A leucine in a loop, next to strands rich in arginine, marks a site on a DUF1918 domain-containing protein from Actinomycetes. A nanobody was modelled against this site and altered step by step, with each variant compared against the best design so far, called the parent sequence. All structures, and all verdicts on whether binding rose, fell or held steady, came from computation rather than experiment.

Target: MHAKPGDWLIVEIAGTDQSARRARIEEVSSPDGAPPFTVRWLDTGRKGLVFPGPDAHVMTQEELDELDARMADRAAGPGHRAAPQRGRP

Starting nanobody: QVKLEESGGGLVQAGGSLRLSCAASGSTFSVSMYGWFRQAPGKEREFVADIASSDDDTYYADSVKGRFTIYRDNYKNTVYLQMNSLKPEDTAVYYCNAADALLQRNYWGQGTQVTVSS

Residues are numbered sequentially along each chain, not by an antibody scheme, and swaps always refer to the nanobody.

The first step, N106E, replaced a CDR3 asparagine that only grazed target W8, R24, Q61, L64 and D65. Predicted binding was about the same, and the parent sequence stayed. The glutamate packed on target W8 and hydrogen-bonded to Q61, but its charge lay near D65 and D68, where repulsion may have cancelled the gain.

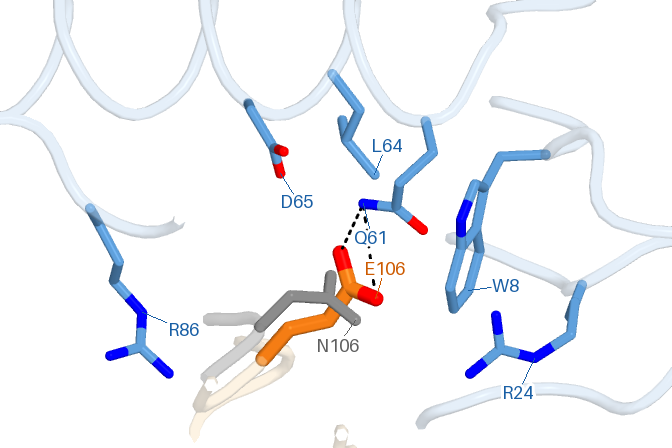
N106E near target W8, R24, Q61 and D65, with the old side chain gray, the new one orange and target residues blue. Each close-up shows one of several predicted models, with close polar atoms joined by dashes; the text goes by what most predictions agree on, which may be fewer bonds.

Y59N shortened a CDR2 residue that packed on target E26 and E27 and hydrogen-bonded to the E26 backbone. It came out ahead in the prediction and was carried forward. Asparagine kept both interactions with E26 and gave up the packing on E27. A small polar group may have suited this acidic edge, although the contacts alone did not explain the improvement.

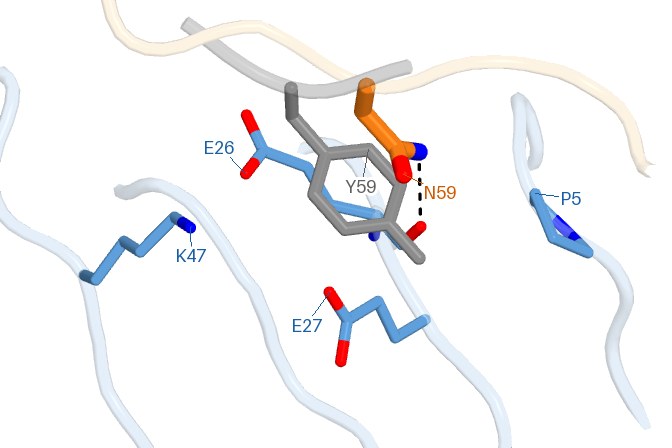
Y59N beside target E26, E27 and K47.

Next came G35K+A101G+Q104L. In CDR1, G35 scarcely reached target R24. In CDR3, A101 and Q104 both packed on target L42, and the Q104 backbone hydrogen-bonded to target R22. The combination was expected to hurt badly and gave no reliable pose. It may have stripped cover from the leucine or brought lysine too near an arginine.

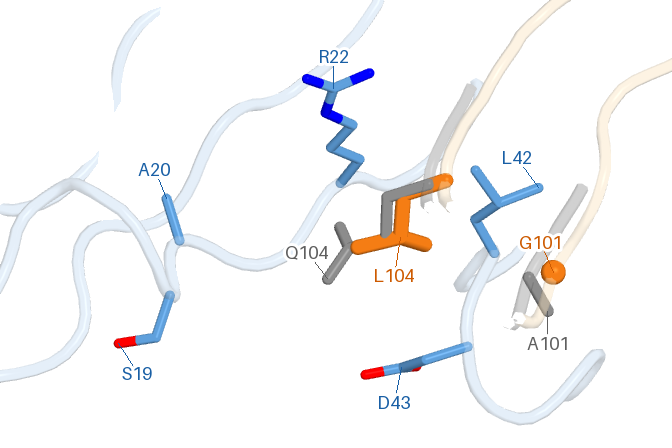
Q104L and A101G near target R22, L42 and D43.

G35R+N59D+N106E altered the glycine near target R24, the asparagine bonded to target E26, and the lightly engaged N106. This variant fell far behind in the prediction, with no dependable placement. N106E had been tolerated alone, so suspicion fell on the other swaps, each of which could have set like charges together.

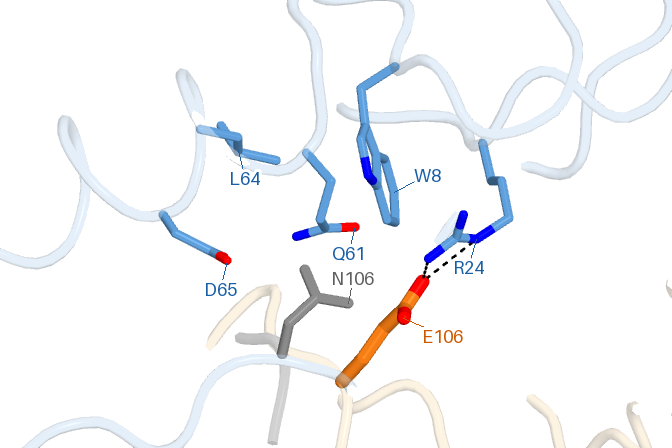
N106E near target W8, R24, Q61 and D65.

In Y34R+D50N+A101P, the CDR1 tyrosine had no steady target contact, D50 in CDR2 formed a salt bridge with target R24 while lying near E26, and A101 touched target L42. The prediction put the variant far behind and could not settle on a pose. Losing the salt bridge was one plausible cause, and constraining CDR3 with proline was another.

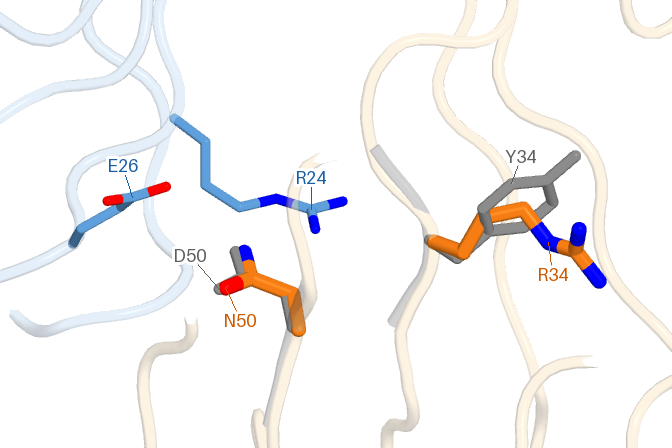
D50N and Y34R near target R24 and E26, with the variant laid onto the earlier pose.

M33Y+N106E paired the CDR3 glutamate with a swap of the CDR1 methionine that lay against target R24, R40 and L42. The pair was expected to help and became the parent sequence. The pose shifted, with Y33 packing on target R40 and L42, and E106 packing on target W8 and forming a salt bridge with R24. Nanobody D50 left that arginine for target R40. Tyrosine may have favored an arrangement in which the glutamate found a partner, but M33Y was never tested alone.

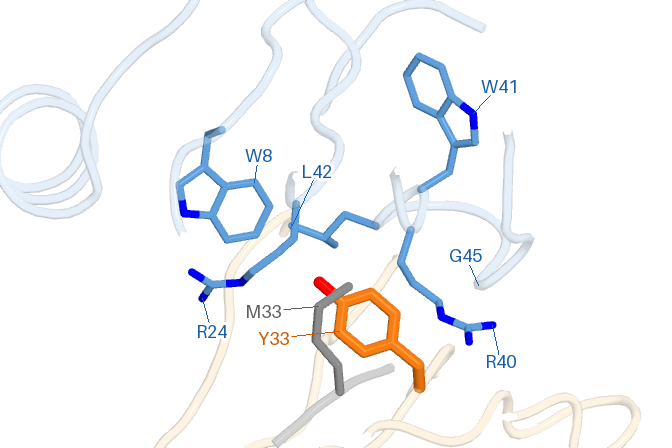
M33Y among target W8, R24, R40 and L42.

L103F enlarged a CDR3 residue that had no lasting contact with the target. It was expected to hurt severely, and no trustworthy pose emerged. The contacts offered no explanation, though the leucine may have supported the shape of its own loop.

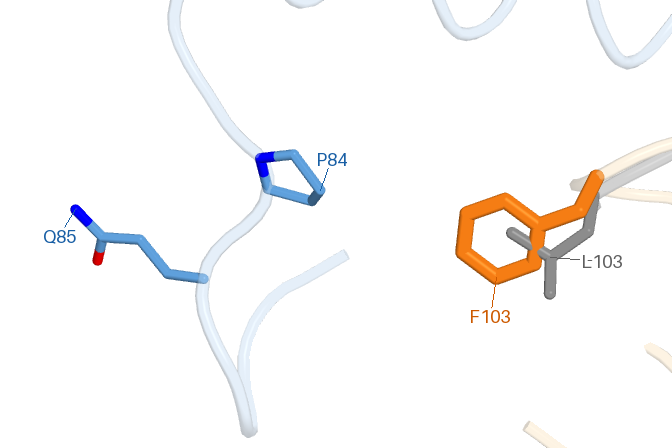
L103F with target P84 and Q85.

The next step was S32R+Y33F+L102V. In CDR1, S32 hydrogen-bonded to the backbone of target L42 and Y33 packed on target R40 and L42, while L102 in CDR3 had no steady partner. The variant came out far behind in the prediction. R32 bonded to the backbone of target L42 and D43, and F33 also reached target W8 and R24. However, the pose moved and nanobody D50 lost its salt bridge to target R40, which may have outweighed the additions.

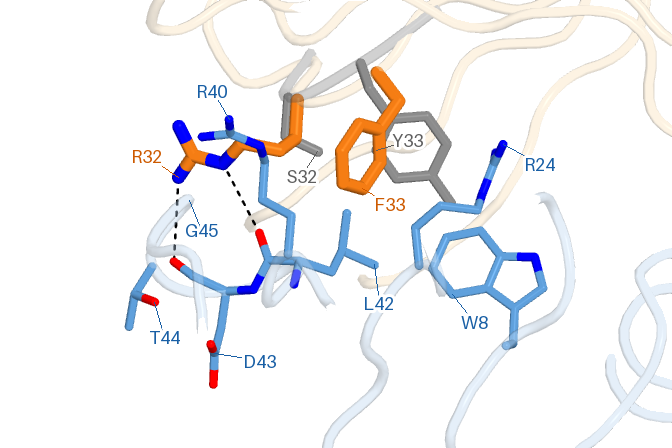
Y33F and S32R near target W8, R24, R40, L42 and D43, with the old binder laid onto the new pose.

Y33W changed only the ring resting on target R40 and L42. The prediction placed it well behind the parent sequence, by a large margin. Tryptophan kept those contacts and added target W8 and R24, while nanobody A99 lost its packing on L42. The larger ring may have disturbed the fit around the leucine, so touching more residues was no guarantee of improvement.

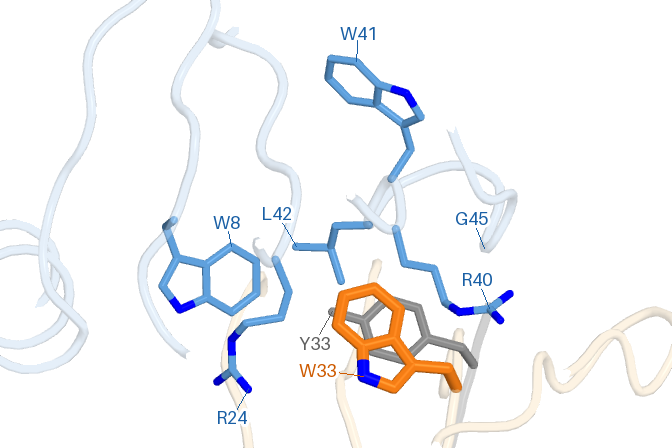
Y33W among target W8, R24, R40 and L42.

S32G+N59A+L103F removed the serine bonded to the target L42 backbone and the asparagine that now hydrogen-bonded to target E26 and E27 and packed on K47. It also repeated the swap at the noncontacting L103. The set was expected to hurt greatly and had no credible pose. L103F alone had done likewise, so little could be inferred about the other two.

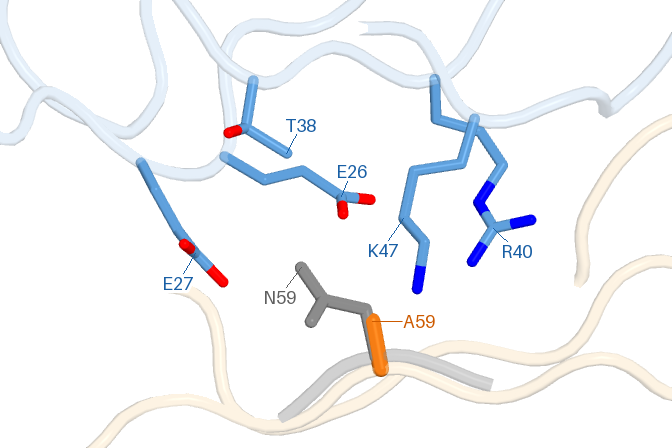
N59A near target E26, E27 and K47, with the variant laid onto the earlier pose.

A52S+N59Y+Y107I changed a CDR2 alanine that brushed target R40 and G45, the asparagine bonded to target E26 and E27, and a CDR3 tyrosine with no steady contact. Together they came out ahead in the prediction and formed the new parent sequence. S52 hydrogen-bonded to the backbone of target G45, and nanobody S54 gained a bond to that of target T44. The restored Y59 packed on target E26, while I107 stayed out of contact. A better grip on the target loop was a likely reason, though no swap was isolated.

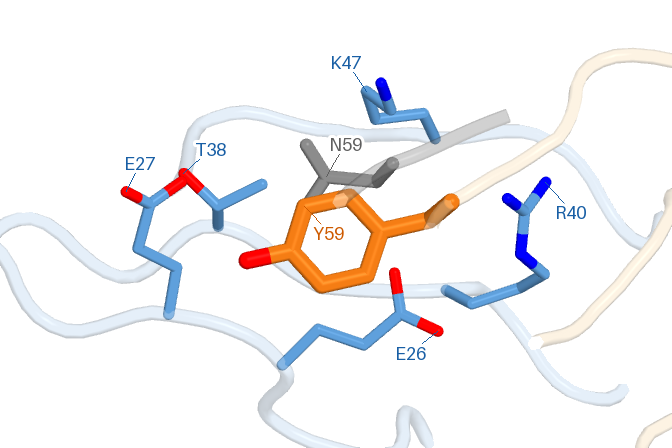
N59Y near target E26, E27, R40 and K47.

S32A+D55G+E106R touched three polar contacts. S32 bonded to the target L42 backbone and packed on T44, D55 in CDR2 paired with target R46, and E106 paired with target R24 while resting on W8. The swaps were expected to hurt heavily, and the pose became uncertain. Removing a hydroxyl and both acids, with an arginine now facing another, probably undid the polar match.

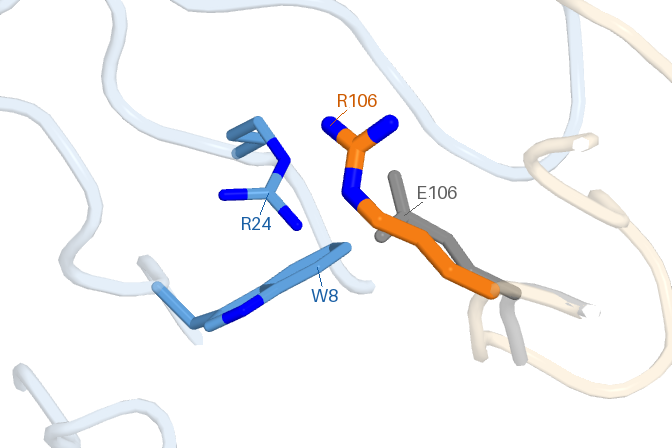
E106R near target W8 and R24, with the variant laid onto the earlier pose.

Y59V+N97R replaced the tyrosine on target E26 and a CDR3 asparagine just within reach of target R24. The prediction left this pair far behind, without a convincing complex. Valine may have fitted the acidic edge poorly, or R97 may have been repelled by target R24.

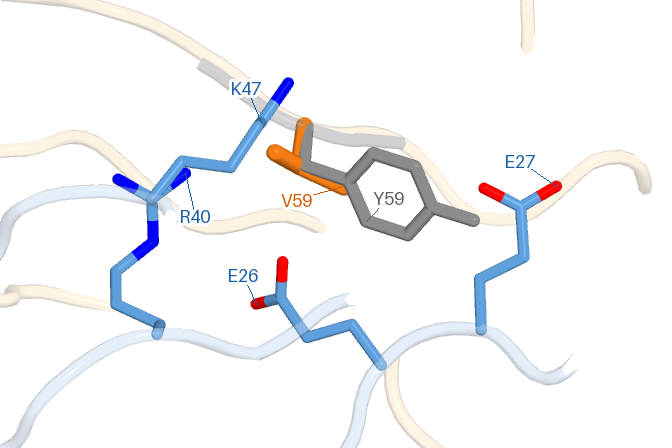
Y59V near target E26, E27, R40 and K47, with the variant laid onto the earlier pose.

S32G+D50N+D55N altered the serine on target L42 and T44, along with the aspartates paired with target R40 and R46. A large loss of binding was predicted, and no pose was secure. Asparagine preserves aspartate's size but not its charge, so the salt bridges may have mattered, although the serine hydroxyl was lost too.

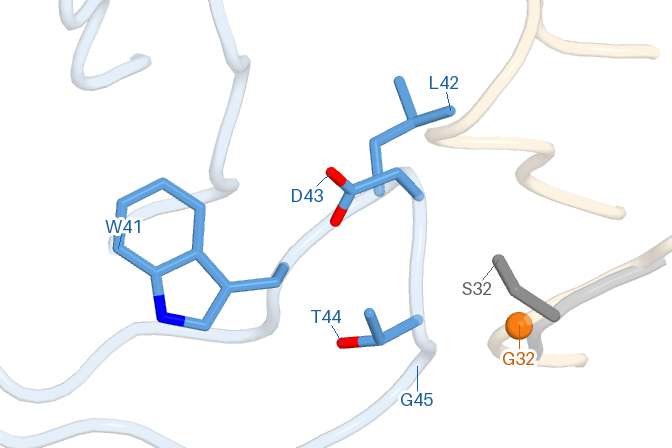
S32G beside target L42, D43 and T44, with the variant laid onto the earlier pose.

In Y33F+Q104R, the tyrosine packed on target R40, L42 and G45, and the glutamine's backbone bonded to target R22. This pair also came out far behind in the prediction and lacked a reliable pose. Either the missing hydroxyl or a new positive charge near target R22 could have been responsible.

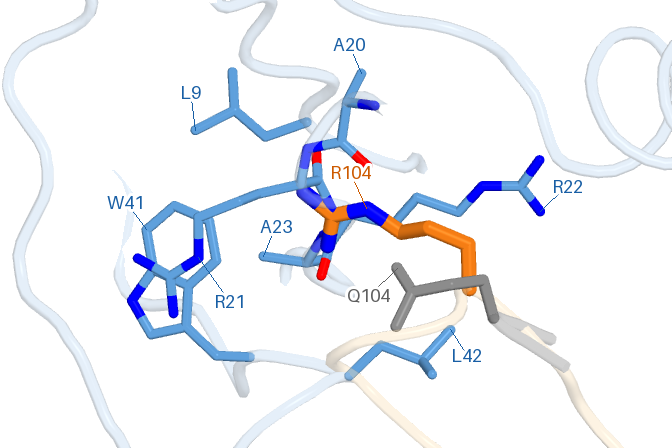
Q104R near target R22 and L42, with the variant laid onto the earlier pose.

D50K+D55E reversed the charge paired with target R40, close to E26, and lengthened the acid paired with target R46. It was expected to hurt sharply, and no firm placement was found. Lysine might have suited target E26, but repulsion from R40 plausibly dominated, and the longer acid could not be judged separately.

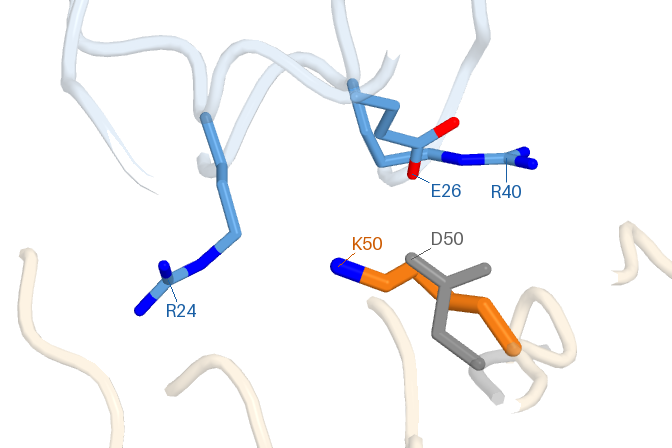
D50K near target R24, E26 and R40.

The best design was therefore the parent sequence established by A52S+N59Y+Y107I. It differed from the start by M33Y+A52S+N106E+Y107I, with position 59 back at tyrosine. It came out far ahead of the start in the prediction, with a confidently modelled interface.

Final nanobody: QVKLEESGGGLVQAGGSLRLSCAASGSTFSVSYYGWFRQAPGKEREFVADISSSDDDTYYADSVKGRFTIYRDNYKNTVYLQMNSLKPEDTAVYYCNAADALLQREIWGQGTQVTVSS

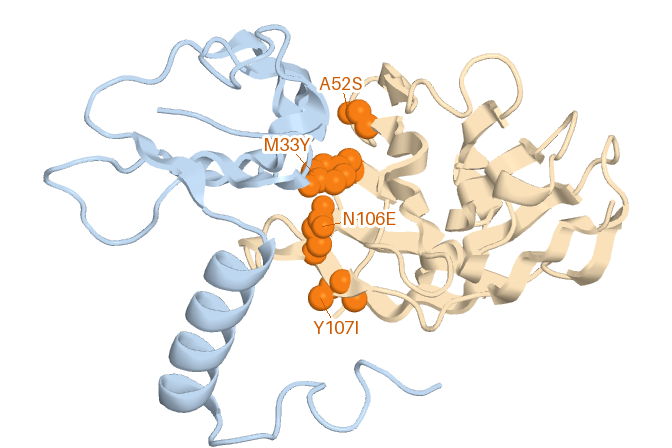
The final complex, with the target pale blue, the binder pale orange and side chains that differ from the start as orange spheres.

For this target, the predictions favored a binder that covers the leucine and meets the surrounding positive charges with acids. Nanobody Y33 and A99 packed on target L42, with tyrosine clearly preferred to tryptophan at 33. Nanobody D50 and D57 paired with target R40, D57 also with target K47, D55 with target R46, and E106 with target R24 beside W8. Small hydroxyl side chains at nanobody positions 32, 52 and 54 suited the backbone of the target loop from L42 to G45, and the nanobody Q104 backbone held target R22. Position 59, beside target E26, accommodated asparagine or tyrosine, depending on context.

The predictions disfavored tryptophan at nanobody position 33 and phenylalanine at 103, each tested alone. Variants that added lysine or arginine, or removed the paired acids, were also consistently predicted to fare poorly, although those swaps always came in combination with others.